User: Here is the target, a ketosteroid isomerase-related protein from Actinomycetes: MSKTVDDNTPLAGANSPFFRIIKEGLDGLADGEDYYDLLAEDVVFEYLITVPGYPRRVEGRQGIIDLYSDYGDYVTLRSADNLHVHHDPRTSTVVLEYEVHGTSAVTGRPYDNRFVSVVTIKDRKVTHWRDYLDPIAVFDAQGWPQDRSS

And here is the starting design, a 93-residue minibinder: GLTEESREKILEKFRRLFDYYLALARVAKVDPKELDELEEALKKVIDRQVDKLEEYSEEEKEELKRLAKKELEEKFEKARKEAEERLKAEAAQ

Computed backbone of the complex, before any changes:
């Protein structure tokens, strides 16, 4: 019995399409062997446009580890693409636009989302991450009942 | 083996999953019958995810499933009561 790649690929892992597209977008500005390793210990995340079940703010790398360690219980991520990068070296800010593609682990429906992540880097680590996602994409993939979107 | 610490970590991840779906359901105004369907889907998720935990015996897996489903059932009973009260209030308007 073969395993699917998605079942064994954690969101933050070195082989994750999410980590790879973020690493590509940051273009050597931050050091890390996986996504969590890119983060400063005292990083701050803000989820500025998000869904009701998501926190508005998370302080600390450990909080992000706690938030995403079970990501695969929600989404099996298969790919990420359509990367656009805007770097402002004066503010040490990189704006990443990208898409992620997967399947809801609960509903089995396709999950296709679009993100804007505004990332601040100091001392080769991410210190702030401000995130914008498409809430409609979340409801399309994970909302209940499955029929209401028609 | 299954320690109290590892049990609590596993149950906490399920609580986050349940709370996530209940938050979406509240915004979408899911009714009690639809909540029954969602509850059943989450029970299947519990079974599937616990069965993947290769480090635990079948007896330990069954205990984890039982505990997670008990918490799920308690949360969904509360959610159904809230949805019923919402529907009564809307019908009275």
């Amino acid at each position: 019995m073969s395993k699917t790649v998605d079942d064994n690929t954690p969101l933050a892992g070195a082989n994750s399409p999410f980590f790879r597209i973020i690493k590509e977008g940051l273009d050597g500005l931050a050091d890390g062997e996986d996504y969590y390793d890119l983060l400063a210990e005292d990083v701050v995340f803000e989820y500025l446009i998000t869904v009701p079940g998501y926190p508005r703010r998370v302080e600390g790398r450990q909080g992000i580890i706690d938030l995403y360690s079970d990501y695969g219980d929600y989404v099996t991520l298969r790919s990420a693409d359509n990367l656009h990068v805007h770097h402002d070296p004066r503010t040490s800010t990189v704006v990443l636009e990208y898409e992620v593609h997967g399947t809801s682990a609960v509903t089995g429906r396709p999950y296709d989302n679009r993100f804007v992540s505004v990332v601040t880097i100091k001392d080769r680590k991410v210190t702030h991450w401000r995130d914008y996602l498409d809430p409609i994409a979340v409801f399309d993939a994970q909302g209940w009942p499955q029929d209401r979107s028609s | 083996g299954l320690t109290e610490e590892s049990r609590e970590k596993i149950l906490e991840k399920f609580r986050r999953l349940f709370d996530y779906y209940l938050a979406l359901a509240r915004v979408a105004k899911v009714d009690p019958k639809e909540l029954d369907e969602l509850e059943e889907a989450l029970k299947k998720v519990i079974d599937r995810q616990v069965d993947k935990l290769e480090e635990y015996s079948e007896e330990e897996k069954e205990e984890l499933k039982r505990l997670a489903k008990k918490e799920l059932e308690e949360k969904f009973e509360k959610a159904r009561k809230e949805a019923e009260e919402r529907l009564k209030a809307e019908a009275a308007q």

Where do they meet?

Reply: Binder helices 1 and 2 cover a largely hydrophobic target surface formed by P52, Y74, V106, F139 and W144, bordered by the acidic D70 and D73. All structures and binding changes here are computed by a structure prediction model, not measured. Each mutant is built on and compared with the incumbent, the best design so far.

User: How would binding shift with Y21→T + E34→F? Binder Y21 rests on target V106 and Q142, while E34 pairs with R148, touches P145 and hydrogen-bonds to W144 through a backbone atom.

Reply: It would likely weaken sharply. No reliable pose emerges. Losing an aromatic ring or a salt bridge could each be responsible.

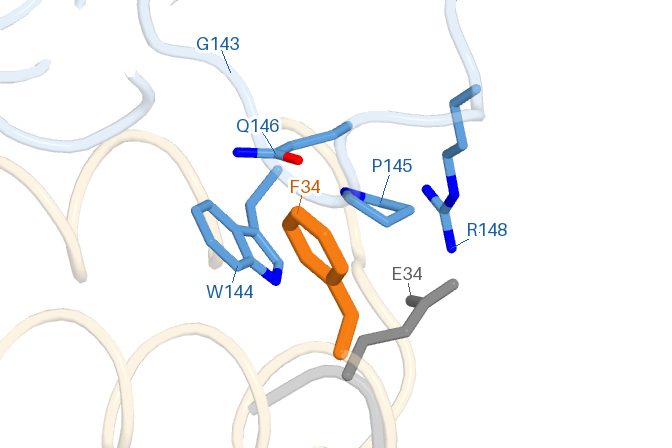
E34→F overlaid on the earlier pose near target W144 and R148, with the old side chain gray, the new orange and target residues blue. Only one of the repeated predictions is pictured each time, with dashes for its possible hydrogen bonds; the text follows the consensus of the predictions, so the two can differ.

User: What's the outcome of Y21→L + L24→F? Alongside Y21, binder L24 lies against target F139 and Q142.

Reply: A large predicted reduction, with placement again uncertain. Moving the ring one helical turn along may spoil the fit.

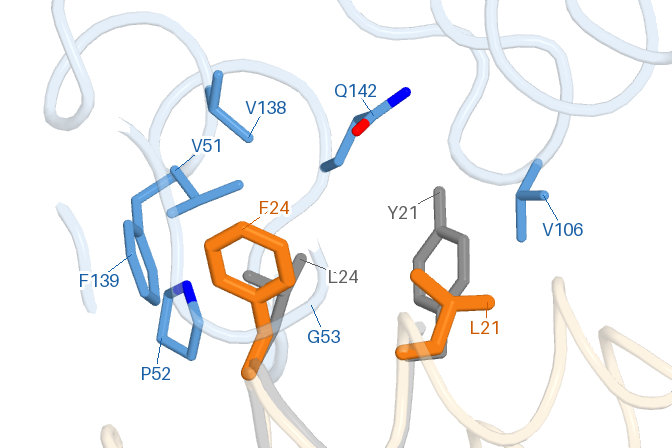
Y21→L + L24→F overlaid on the earlier pose near target V106, F139 and Q142.

User: Rate V30→I + L38→V: helps, hurts or neutral? Both original residues touch target W144.

Reply: It hurts badly in the prediction, leaving no dependable pose. Both stay hydrophobic, so the tryptophan may need a particular shape around it.

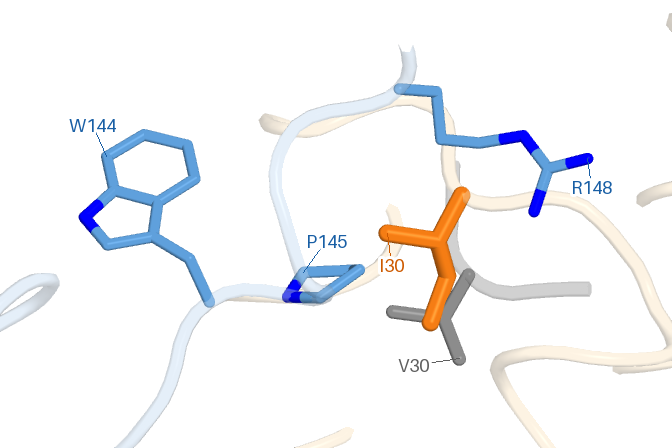
V30→I near target W144, P145 and R148.

User: How would Y20→L + D31→E affect binding? Y20 touches target Y74 and Q142, hydrogen-bonding to the latter; D31, in a binder loop, has no steady partner.

Reply: It would probably fall steeply, and the binder cannot be placed confidently. Losing the ring and hydroxyl is the likelier cause, though the loop mutation may contribute.

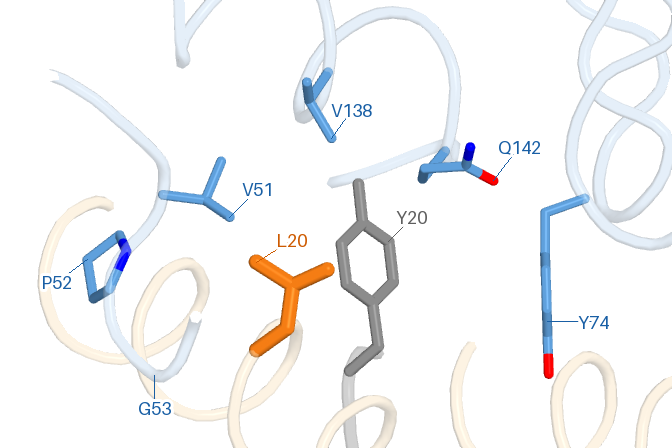
Y20→L near target V51, Y74 and Q142.

User: What comes of L24→F + V45→I? L24 meets target F139 and Q142, and V45, on helix 2, meets V106.

Reply: A large computed loss. F24 adds target V51, V138 and G143, and I45 keeps V106, but binder V30 leaves W144 for P145, and L42 loses V106. The added bulk may displace neighboring side chains.

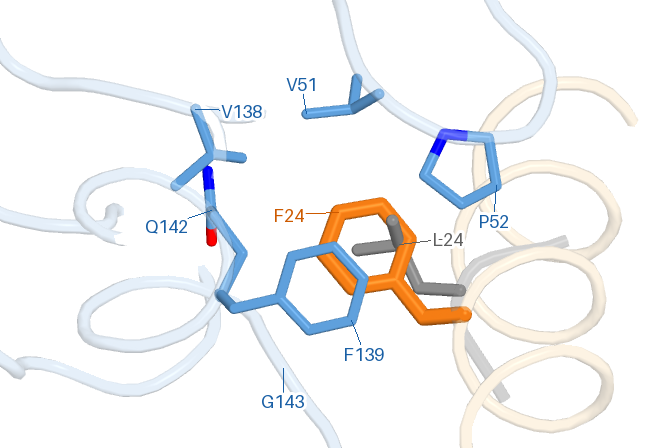
L24→F near target V51, V138, F139 and Q142.

User: Does L17→G + R48→W help or hurt? L17 packs against target Y74, with a backbone hydrogen bond too, and R48 bonds to A105's backbone.

Reply: It is predicted to hurt greatly, with no settled pose. Glycine removes packing and can loosen a helix, while tryptophan is poorly shaped to replace arginine's bond.

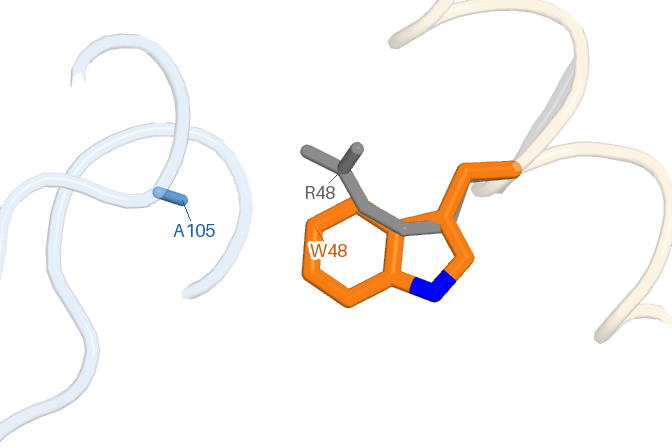
R48→W overlaid on the earlier pose near target A105.

User: How would binding respond to K13→G + L38→N? K13 lies against target D70, and L38 against W144.

Reply: It would likely drop sharply. The pose is unresolved, perhaps because the acidic border loses a positive neighbor and the tryptophan a hydrophobic one.

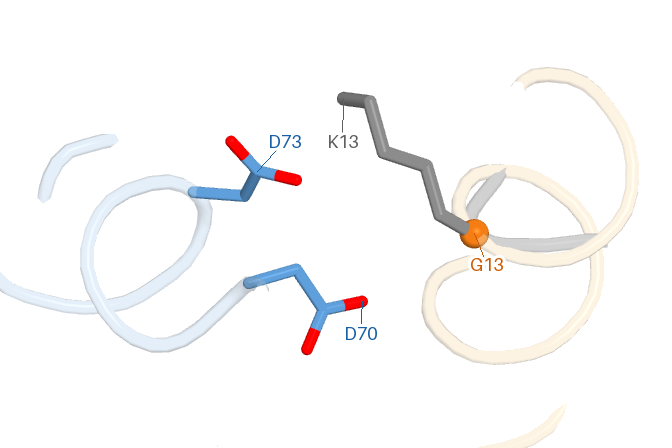
K13→G overlaid on the earlier pose near target D70 and D73.

User: What's the result of Y21→F alone, where the tyrosine touches target V106 and Q142?

Reply: A predicted improvement, making this the incumbent. F21 keeps both partners, so the contacts don't explain the gain. Possibly the ring suits this spot while the hydroxyl is costly to bury, which also fits the poor mutants carrying threonine or leucine here.

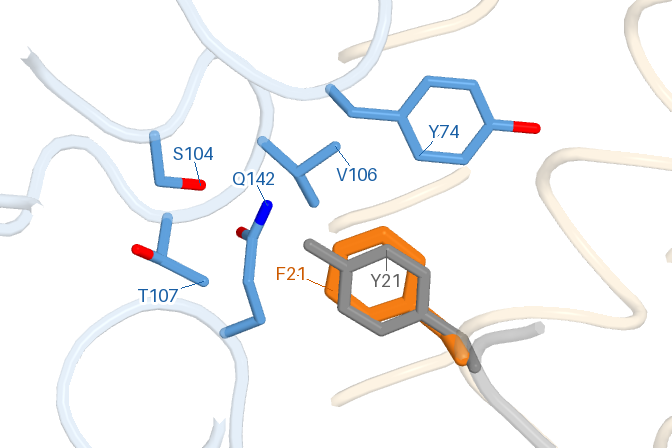
Y21→F near target Y74, V106 and Q142.

User: How do you rate L24→F + E37→R? L24 now touches target P52, V138, F139 and Q142; E37 touches W144.

Reply: It hurts severely in the model. F24 adds V51 and G143, and R37 stays on W144. Crowding or the charge reversal could be responsible, but the contacts don't settle it.

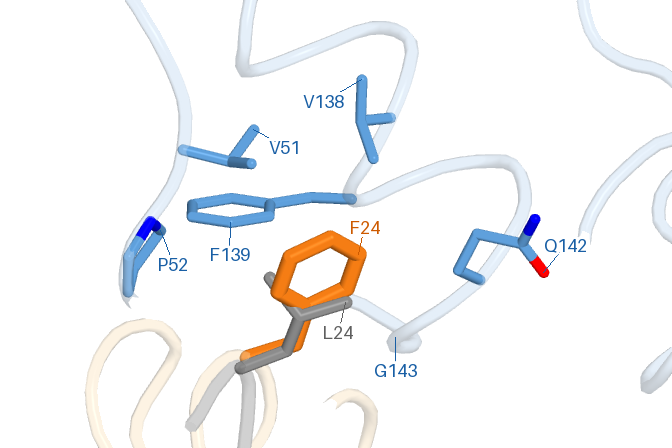
L24→F near target V51, P52, F139 and G143.

User: Which way would A41→G + F76→I move binding? A41 touches target W144, while F76, on helix 3, makes no steady target contact.

Reply: It would probably strengthen, and both mutations join the incumbent. G41 only grazes V106, and I76 still has no partner. Binder V45 gains target D73 and A105, while L17 loses its backbone bond to Y74. The helices may settle differently, but neither mutation can be credited alone.

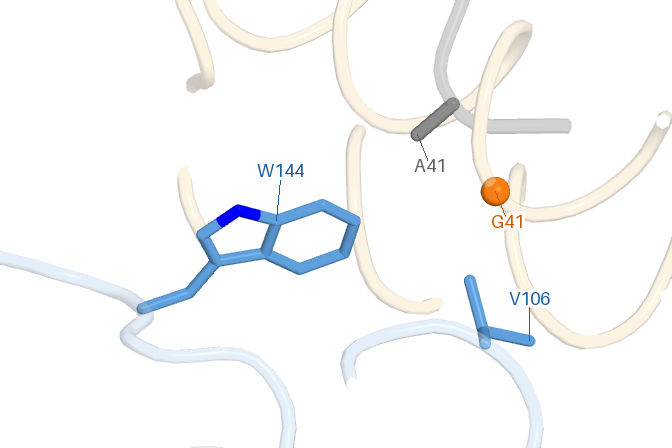
A41→G near target V106 and W144.

User: What's the outcome of R16→Y + E34→G? R16 forms a salt bridge with target D70, and E34 with R148.

Reply: A steep predicted reduction, without a trustworthy pose. Removing charge pairs at opposite ends of the interface plausibly leaves it poorly anchored.

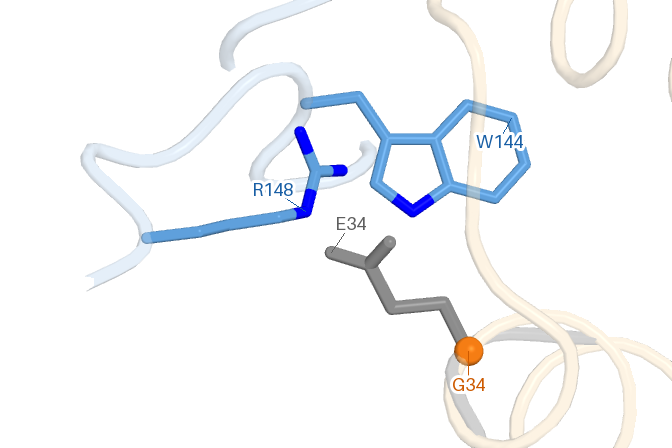
E34→G overlaid on the earlier pose near target W144 and R148.

User: Is A28→Y + R48→Y helpful, harmful or neutral? A28 sits against target F139 and W144, and R48 bonds to A105's backbone.

Reply: Very harmful, as modelled, and the binder's position is unclear. Tyrosine may not fit alanine's space, and arginine's bonding group is gone too.

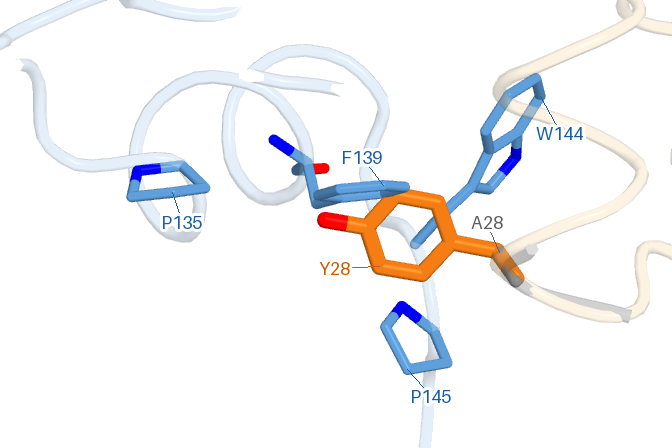
A28→Y overlaid on the earlier pose near target F139 and W144.

User: How would binding shift with L24→F + D31→Y? Here L24 contacts target V51, V138, F139 and W144, and D31 brushes R148.

Reply: It would likely weaken greatly. F24 trades W144 for P52 and Q142, and Y31 finds no steady partner. Binder Y20 loses V51, and A28 loses F139. Every F24 mutant so far fares badly, suggesting the ring is too bulky, though it is never tested alone.

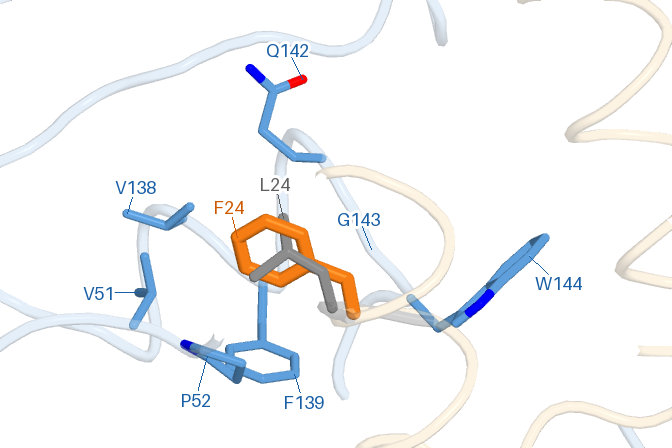
L24→F near target P52, F139, Q142 and W144.

User: What does V45→M do? The valine sits against target D73, A105 and V106.

Reply: It gives a large predicted reduction. M45 keeps those partners, but on helix 1, Y20 and L24 shift toward target Q142, Y20 loses V51, and L24 and A25 lose W144. The longer side chain may tilt the binder.

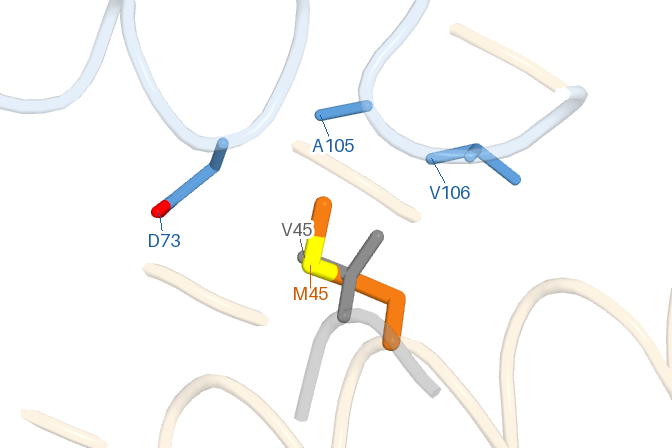
V45→M near target D73, A105 and V106.

User: Rate V27→I + L38→Y. V27 covers target P52 and F139, and L38 leans on W144.

Reply: It is expected to hurt heavily. I27 keeps its partners, and Y38 hydrogen-bonds to the backbone of G143 and W144. However, binder Y20 loses V51, F21 loses Y74 and L24 loses V138. The new bonds apparently don't repay the disturbed packing.

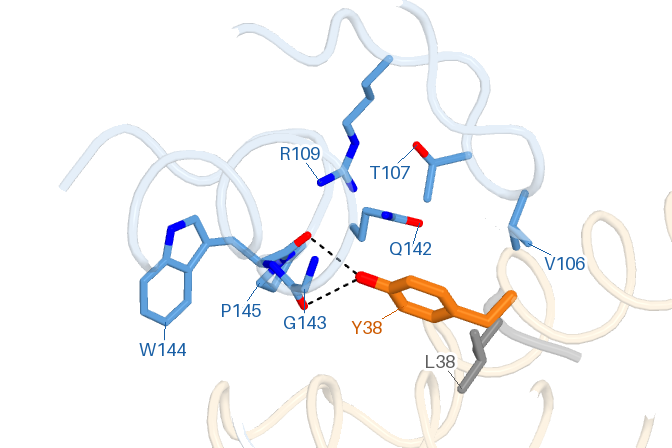
L38→Y near target G143 and W144.

User: How would binding change with V30→D + R48→F? V30 touches target W144, and R48 has its bond to A105.

Reply: It would probably weaken a great deal, and no convincing pose appears. Aspartate puts charge against a hydrophobic ring, and phenylalanine's side chain cannot hydrogen-bond; either might explain it.

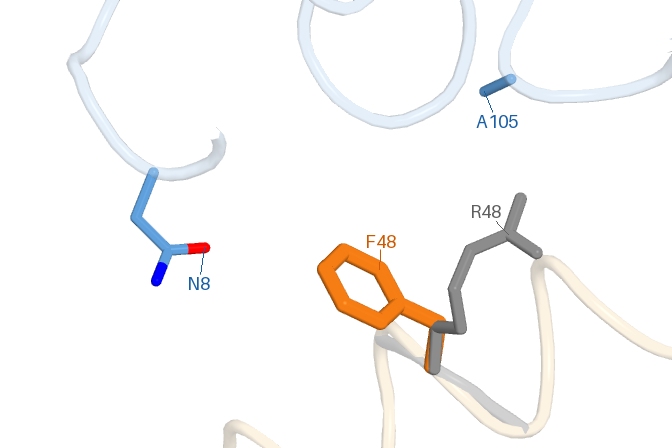
R48→F overlaid on the earlier pose near target N8 and A105.

User: What's the outcome of K13→R + E34→D? K13 touches target D70 and forms a salt bridge with D73, while E34 pairs with R148.

Reply: A computed improvement, so both are kept. R13 forms salt bridges with both D70 and D73, and D34 gives up R148 for a hydrogen bond to Q146. Arginine's broad charged tip may suit the paired acids, but the two mutations' contributions can't be separated.

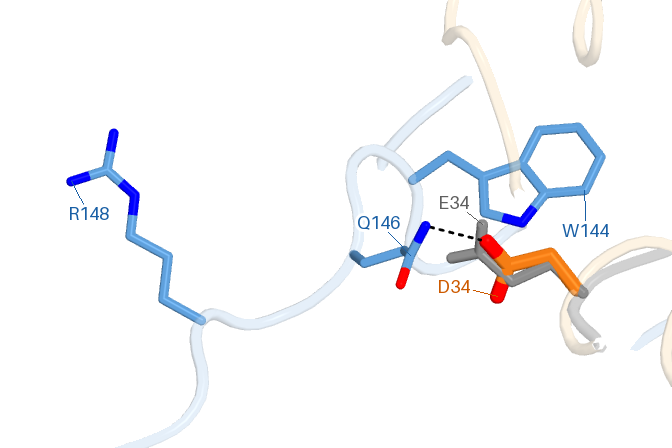
E34→D near target W144, Q146 and R148.

User: Which design comes out best?

Reply: The one carrying K13→R + Y21→F + E34→D + A41→G + F76→I. It has a confident modelled interface and far better predicted binding than the start.

Its sequence is: GLTEESREKILERFRRLFDYFLALARVAKVDPKDLDELEEGLKKVIDRQVDKLEEYSEEEKEELKRLAKKELEEKIEKARKEAEERLKAEAAQ

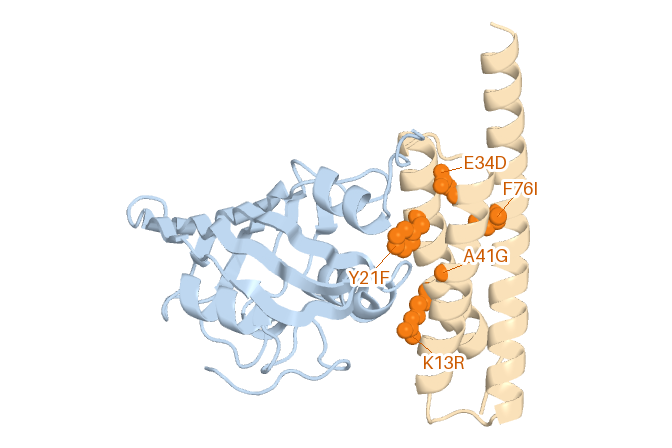
The final complex, with the target pale blue, the binder pale orange and side chains differing from the start as orange spheres.

User: So what does this target want from a binder?

Reply: The predictions favor a close-fitting hydrophobic center. Binder Y20 and F21 supply rings against target Y74, with phenylalanine preferred to tyrosine at 21. Aliphatic L17 also meets Y74, while L24, V27, A28, V30 and L38 cover the patch around P52, F139 and W144, and L42 and V45 meet V106.

At the edges, they favor positive R13 and R16 facing the target's acidic border, R48 bonding to A105's backbone, and an acidic residue at 34 near Q146 or R148.

They disfavor methionine at 45 and, less certainly because those mutations come in pairs, aromatics at 24, 28, 38 or 48, polar residues against W144, and removing the edge charges. Extra contacts from a larger side chain are worth little if its neighbors lose their fit.